The target is aminodeoxyfutalosine deaminase from Bacillota.

Target sequence: MGDKWSEAFIKALKDGDTERVKQIPKADLHNHFVLGGSRAFIRERKGLVIPALEGILESMQEMDRWNQEYIGKYFESGEGRRFLIEAAFVQAREDGVTVLEIGEDVWGLGQYFGHDVNGLTEAFLSARDQYAPDLELRLVIGLSRHCPVKWLLEQLEPFWGRPEFYSIDLYGDEMAQPIENFVPVYRKAEENHLVRKAHIGEWGTAEDIRTGVELLHLDEVQHGIAAVNSKEVMQYLAERRIRLNITPTSNRKLGRVSSYEEHPIKTLYREGIEVTINSDDVLMFDSDVSKEYQRLYDHGTLLAEELDEIRVCGLRPVG

Starting binder: MEELRKAYEKFKRELLAKLLEEADKADDPEESDRLFKEYKKQSKELFQEFMEALEEIEEEEEEE

A model of the two together, with the target as the first chain:
């Protein structure tokens, strides 16, 4: 089932009309604002030229070296974080993103926003109003997997019950802590009616995905591409309508998949799992949501009609 | 170069394990927050030492 843009989207992909693809509404449900901003806007306003990461990463410290050299060096302050938030909305508008899920890490509240949740939410809302006023913002409470859970619960106290927040998301190194440690956090999130998301199955296994969904009562999984390795897990995800928010270029550049042609999204979609296509780290990977759709079409991974169904899926709320 | 990367990963994991253990024992939010901030400082210092060591190896390899 399409929407009023479906015919145009399918034609734009088949024609290779990248400017037209950018004009058609799409969601970005897997984005990290620190790396999600418009390269051109950063150059225009700060005089900084931020290069893309070239090639396939051979190790994770190459990503950390890039981050420190081009982002950390210039933007590790409250003013810097606020600027990167603005750049993310400029990027989203330029890419035709009409639904954006984005937010700051809980540890960033203390470090960059003086423990002021109102200031944090105002930074995102004012940037949306100024740079992408027609965009639906879904504000995310971000959790890094290396953070002690007792500390997280203490830091999260001022977040609970606030209507500005849409979802909670767990990210970072999948191996930093067992996922079961986060159960108390996710129970609080459920009590406060947040959509529950976590990064699982980018580096881990298919069974890690099922475990995370069952223990944390997840609505969505960020990545989840390892599910392709288990028919049983794929059936589980499809039956429970757990949505996977996938970032193809990130998967390729981080060496998780060997090519766009053989990206697991093809199998996951065709097994009946709800999937979406998202940007992840725009600056580092020199990509955006429109480019992700076009690349998957150009490489023959999915049909234009299938990609349109995925686009429409991303525009629907969970549930 | 491989040995240096393996050493960095080992120390990074040890630093995290220490944080998780100490934070679990903290009863005071201020102490918990202090431990987390110290971890971030130490993690940044560890990364900087690793990067400096990598640069030295890269420079030596260029001279040969």
């Amino acid at each position: 089932m399409g929407d009023k843009w479906s015919e145009a989207f399918i034609k734009a992909l088949k024609d290779g009309d990248t400017e037209r693809v950018k004009q058609i509404p799409k969601a970005d449900l897997h984005n990290h604002f620190v790396l999600g901003g418009s390269r051109a806007f950063i150059r225009e306003r700060k005089g900084l030229v931020i290069p893309a990461l070239e090639g396939i990463l051979e190790s994770m410290q190459e990503m950390d070296r890039w981050n420190q050299e081009y982002i950390g060096k210039y933007f590790e302050s409250g003013e810097g974080r606020r600027f990167l938030i603005e750049a993310a909305f400029v990027q989203a508008r330029e890419d035709g993103v009409t639904v954006l899920e984005i937010g700051e890490d809980v540890w960033g509240l203390g470090q960059y926003f003086g423990h002021d949740v109102n200031g944090l939410t105002e930074a995102f809302l004012s940037a949306r109003d100024q740079y992408a006023p027609d965009l639906e913002l879904r504000l995310v409470i971000g959790l890094s997997r290396h953070c002690p859970v007792k500390w997280l619960l203490e830091q999260l106290e001022p977040f609970w019950g606030r209507p500005e927040f849409y979802s909670i998301d767990l990210y970072g190194d999948e191996m930093a802590q067992p996922i079961e440690n986060f159960v108390p956090v996710y129970r609080k999130a459920e009590e406060n009616h947040l959509v529950r998301k976590a990064h699982i199955g980018e580096w881990g296994t298919a069974e890690d995905i099922r475990t995370g969904v069952e223990l944390l009562h997840l609505d969505e999984v960020q990545h989840g591409i390892a599910a392709v390795n288990s028919k049983e897990v794929m059936q589980y995800l499809a039956e429970r309508r757990i949505r996977l928010n996938i970032t193809p270029t990130s998967n390729r550049k981080l060496g998780r998949v060997s090519s766009y042609e053989e990206h697991p999204i093809k199998t996951l979609y065709r097994e009946g799992i709800e999937v979406t296509i998202n940007s992840d780290d725009v600056l580092m990977f020199d990509s955006d949501v429109s480019k992700e759709y076009q690349r998957l079409y150009d490489h023959g991974t999915l049909l234009a009609e299938e990609l349109d169904e995925i686009r429409v899926c991303g525009l629907r709320p969970v549930g | 170069m491989e040995e240096l990367r393996k050493a960095y990963e080992k120390f990074k994991r040890e630093l995290l394990a220490k944080l998780l253990e100490e934070a679990d024992k903290a009863d005071d939010p201020e102490e918990s927050d202090r431990l987390f901030k110290e971890y971030k400082k130490q993690s940044k210092e560890l990364f900087q030492e690793f990067m400096e060591a990598l640069e030295e190896i890269e420079e030596e390899e260029e001279e040969e």

All structures and effects on binding described here are computed predictions, not laboratory measurements.

The first candidate carries S32→R, in the binder's second helix, and is predicted to associate far less readily than the starting design. Serine hydrogen-bonds to target E154. Arginine could in principle pair with that acid, but the modelled complex has no reliable arrangement, so contacts cannot explain the drop. The starting sequence remains the working design.

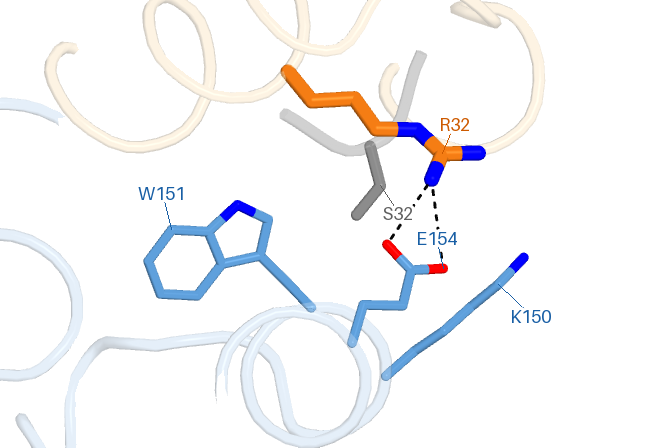
S32→R near target K150, W151 and E154, with the old side chain gray, the new one orange and target residues blue. Each close-up shows one of several predicted models, with close polar atoms joined by dashes; some don't hold up in repeat predictions, and the text doesn't count them.

If K44→E is made in the same helix, the binder is expected to bind worse. Lysine grazes target E76, whereas glutamate grazes Q68 instead. Reversing the charge near an acidic residue probably turns a weak attraction into repulsion, and K44 stays.

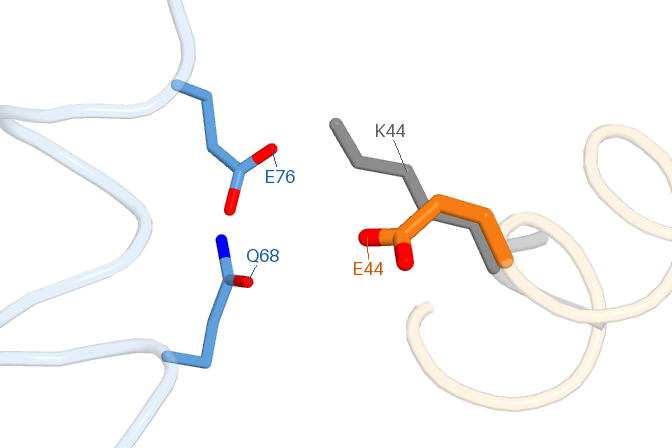
K44→E with target Q68 and E76.

Y39→F, also in the second helix, brings a large predicted loss in affinity. Tyrosine rests against target loop residue H146, but with phenylalanine the binder cannot be placed with confidence. The swap removes only a hydroxyl, which suggests that this group matters, although the packing contact doesn't show why. Y39 is kept.

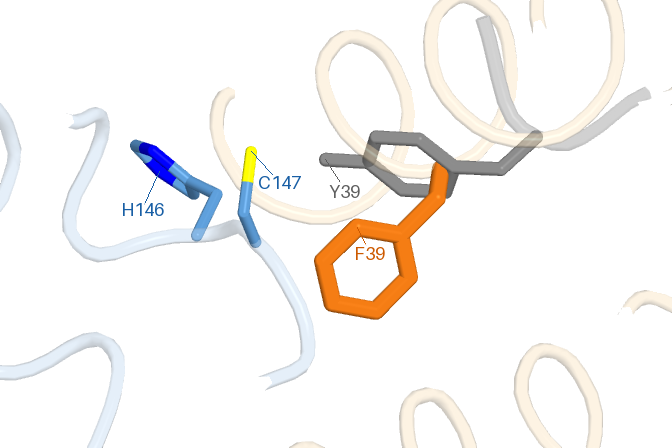
Y39→F beside target H146 and C147.

Computed against the working design, the neighbouring swap K40→M is positive for binding. Both side chains lie against target W107. Methionine is flexible like lysine but uncharged, so it plausibly covers the indole ring without the cost of drawing a charge away from water. M40 joins the working design.

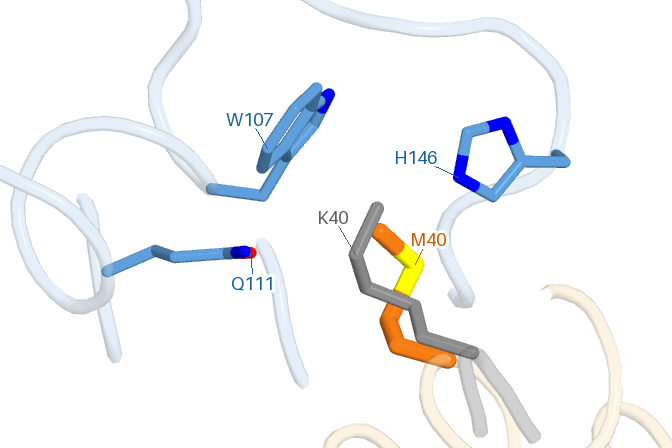
K40→M among target W107, Q111 and H146.

With F36→A, the binder is predicted to associate far less readily than this new working design. From the second helix, phenylalanine reaches target W107, C147, P148 and W151, while alanine reaches only the tryptophans. Binder Y39 picks up contact with W107, and binder S32 loses its hydrogen bond to E154. A methyl group probably leaves this hydrophobic patch underfilled, and F36 stays.

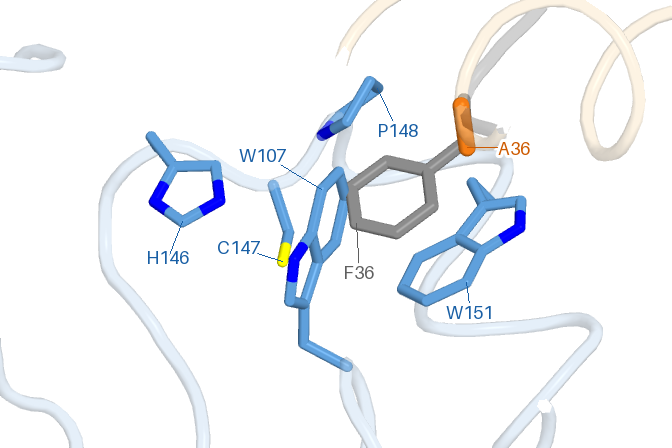
F36→A with target W107, C147, P148 and W151.

Make M51→L, further along that helix, and the binder is expected to bind about equally well. Either residue leans on target R65, whose long aliphatic stem seems to accept both hydrophobic shapes. The working design keeps methionine.

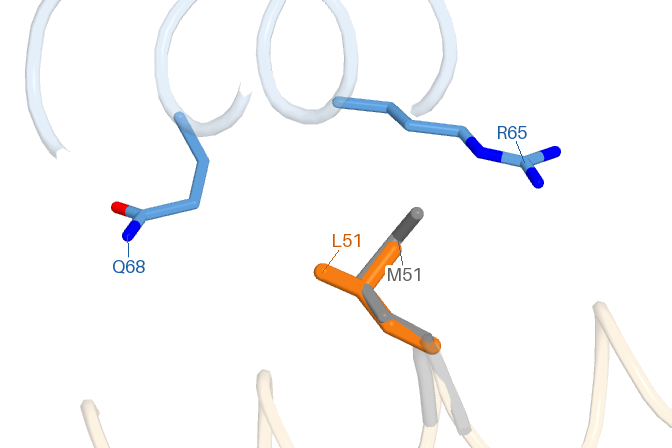
M51→L near target R65 and Q68.

A candidate combining L16→M, S32→T and D33→F shows a loss in modelled affinity. In the first helix, M16 keeps leucine's contacts with target H146 and A176 and adds Q177. T32 trades the hydrogen bond to target E154 for packing against W151, and F33 touches W151 without aspartate's hydrogen bond.

The whole binder also shifts. It gains a salt bridge from K12 to target D173, and hydrogen bonds from the P29 backbone to target W151 and from Y39 to target H146. Meanwhile binder E9, P29 and F36 lose their respective contacts with Q61, E154 and P148. No single swap can be blamed, and none is kept.

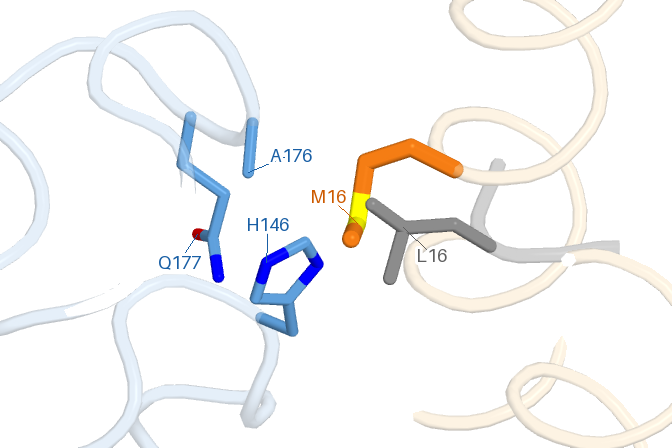
L16→M with target H146, A176 and Q177.

For D33→E, F36→A and M51→S together, the computed outcome is strongly negative for binding. E33 preserves the hydrogen bond to target W151, but A36 retains only W107 from phenylalanine's patch, and S51 hardly reaches target R65. New contacts from binder D24, S32 and Y39 evidently don't compensate. F36→A did comparable damage alone and could account for the result. All three swaps are dropped.

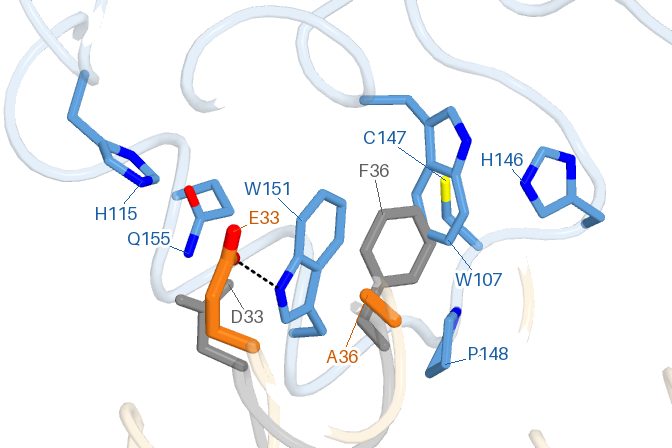
F36→A and D33→E near target W107, C147, P148 and W151.

The E9→D candidate, altered in the first helix, is predicted to associate about as readily as the working design. Both acids hydrogen-bond to target Q61, so the shorter reach appears sufficient. E9 stays.

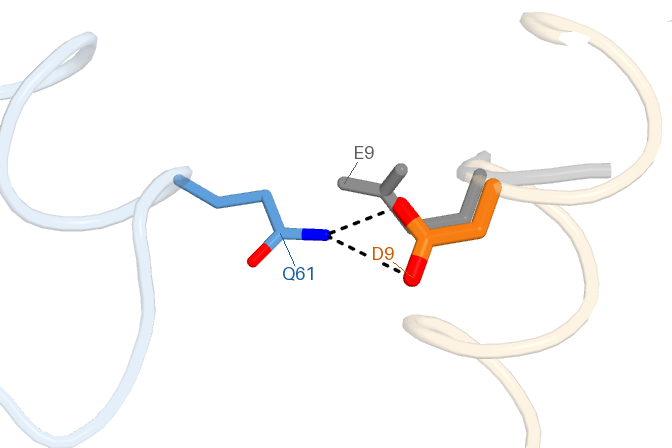
E9→D beside target Q61.

If L19→Y, F36→W and F50→Q are made, the binder is expected to bind far worse. Y19 still meets target P148 and Q50 still meets target Q61, but W36 loses P148 while keeping W107, C147 and W151. Binder Y8 and Y39 also come away from Q61 and H146, respectively. The bulkier rings may fit poorly around the target loop, or glutamine may be a poor substitute for an aromatic face. These effects can't be separated, and the set is discarded.

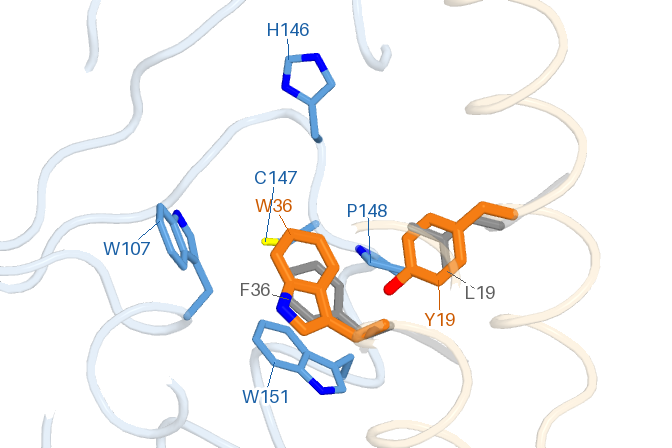
F36→W and L19→Y with target W107, H146, P148 and W151.

P29→A, near the start of the second helix, gives essentially no change in predicted affinity. Alanine sits against target E154 as proline does, so the ring seems dispensable for that contact. The working design retains P29.

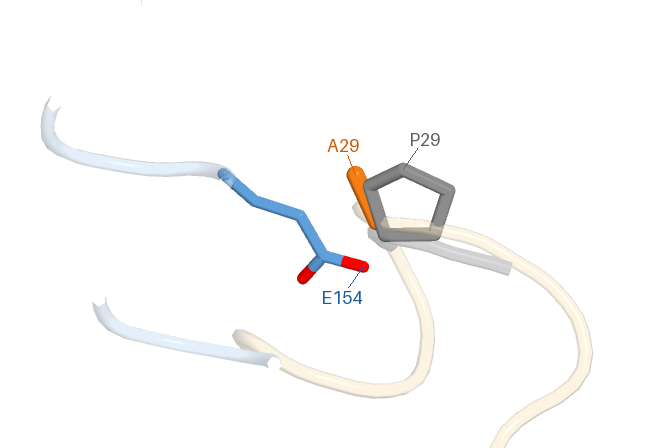
P29→A next to target E154.

Computed against the working design, R13→Q in the first helix is about flat for binding. Arginine's salt bridge with target loop residue D173 gives way to a faint contact. The pair may contribute little overall, as is common where water competes for charges. R13 remains.

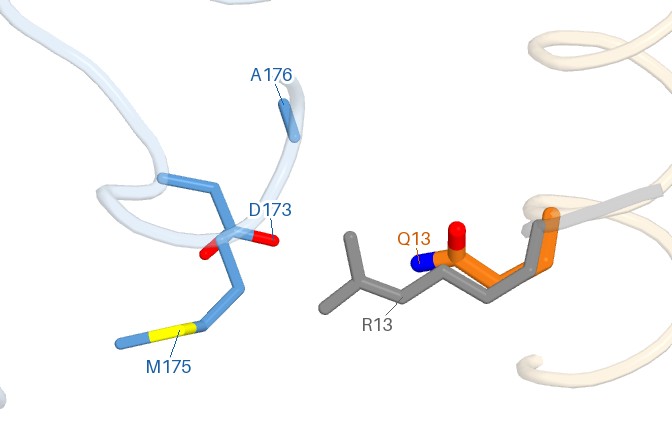
R13→Q near target D173, M175 and A176.

Carrying E9→D, D33→M and E55→I, the binder is predicted to associate much less readily. D9 keeps the hydrogen bond to target Q61, and position 55 only brushes target R65 before and after. M33 replaces the hydrogen bond to target W151 with packing. Binder S32 also loses its bond to E154, although binder D24 gains a backbone hydrogen bond with K150. Since E9→D was neutral alone and position 55 is peripheral, D33→M is the likeliest cause, though it isn't isolated. Nothing carries forward.

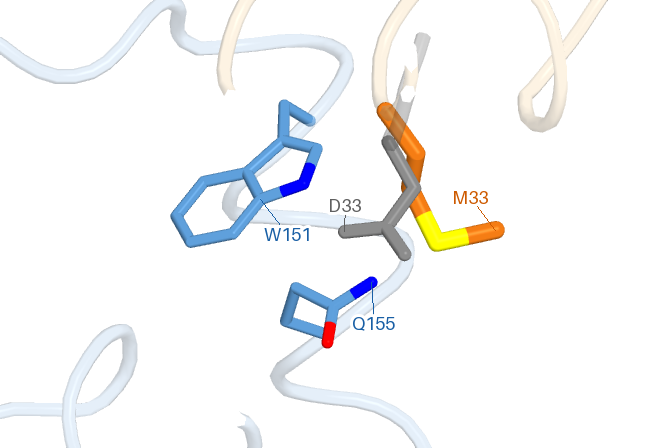
D33→M with target W151 and Q155.

With E55→D, late in the second helix, the binder is expected to bind about equally well. Aspartate forms a salt bridge with target R65, which glutamate scarcely reaches. An extra charge pair therefore need not improve the prediction, and E55 stays.

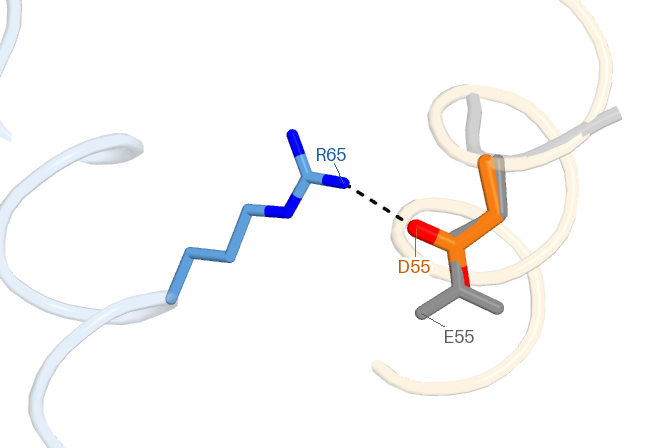
E55→D beside target R65.

A23→G, toward the end of the first helix, leaves modelled affinity roughly unchanged. Alanine's methyl rests on target P148, while glycine merely skims target K150. That small contact appears expendable, but the swap isn't adopted.

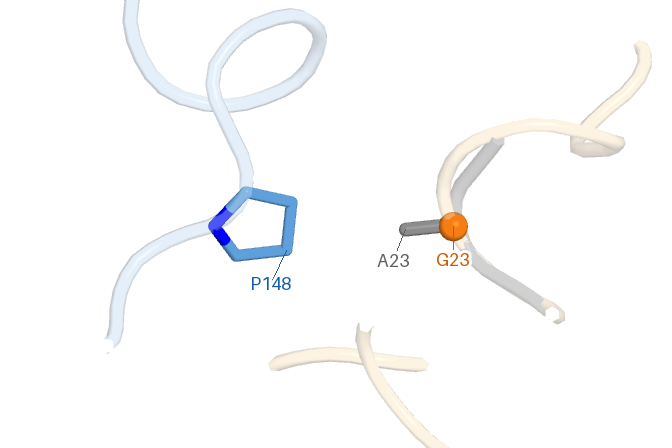
A23→G next to target P148.

For A23→N, S32→R and I57→L together, the computed outcome is positive for binding. N23 maintains contact with target P148. R32 replaces serine's hydrogen bond with a salt bridge to target E154 and lies along both K150 and E154. Position 57 has no lasting target contact with either side chain. Binder D24 gains a salt bridge and a backbone hydrogen bond with K150, while binder A26 loses its backbone bond to that lysine.

Matching both target charges is a plausible source of the gain. However, S32→R alone fared far worse in the starting design, so any benefit from arginine seems to depend on N23, L57, the earlier M40 or some combination. All three swaps are kept.

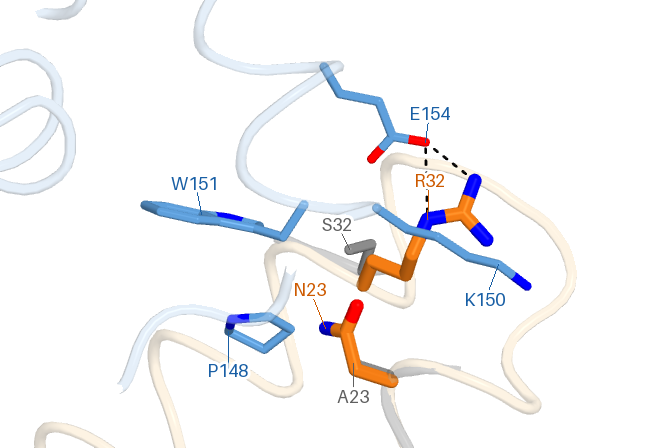
S32→R and A23→N among target P148, K150, W151 and E154.

The best design overall thus carries A23→N, S32→R, K40→M and I57→L. It is predicted to bind better than the start, with a confidently modelled interface.

Final binder: MEELRKAYEKFKRELLAKLLEENDKADDPEERDRLFKEYMKQSKELFQEFMEALEELEEEEEEE

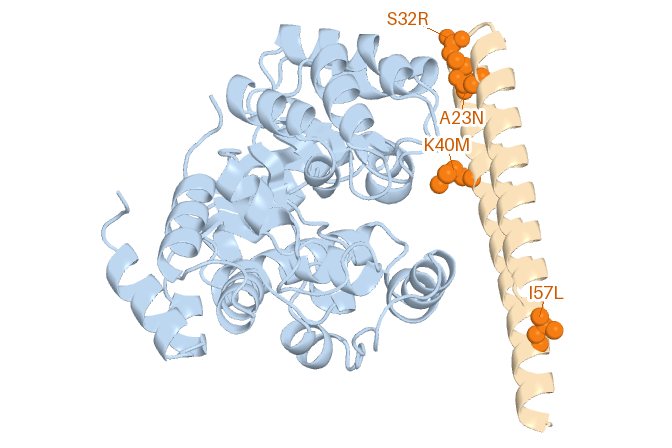
The whole final complex, with the target pale blue, the binder pale orange and side chains that differ from the start as orange spheres.

The predictions favor a binder that covers the target's W107, C147, P148 and W151 patch with phenylalanine at 36, supported by methionine at 40 against W107 and tyrosine at 39 against H146. Binder L16, L19 and L20 pack along the target's loops, while F47, F50, M51 and L54 cover its helical stretch from Q61 to Q68, with leucine also acceptable at 51.

Around that core, they favor an acid at 33 that hydrogen-bonds to target W151, and lysine over glutamate at 44, which forms a salt bridge with target E76 in the final model. Binder D24 and R32 complement target K150 and E154, though arginine is supported only alongside the other retained swaps. Positions 9, 13, 23, 29 and 55 tolerate the single swaps tried. The changes to avoid, on these predictions, are cutting F36 down to alanine, removing the Y39 hydroxyl and reversing the charge at 44. Tryptophan at 36 and hydrophobic residues at 33 also look unfavorable, though that evidence comes only from combined swaps.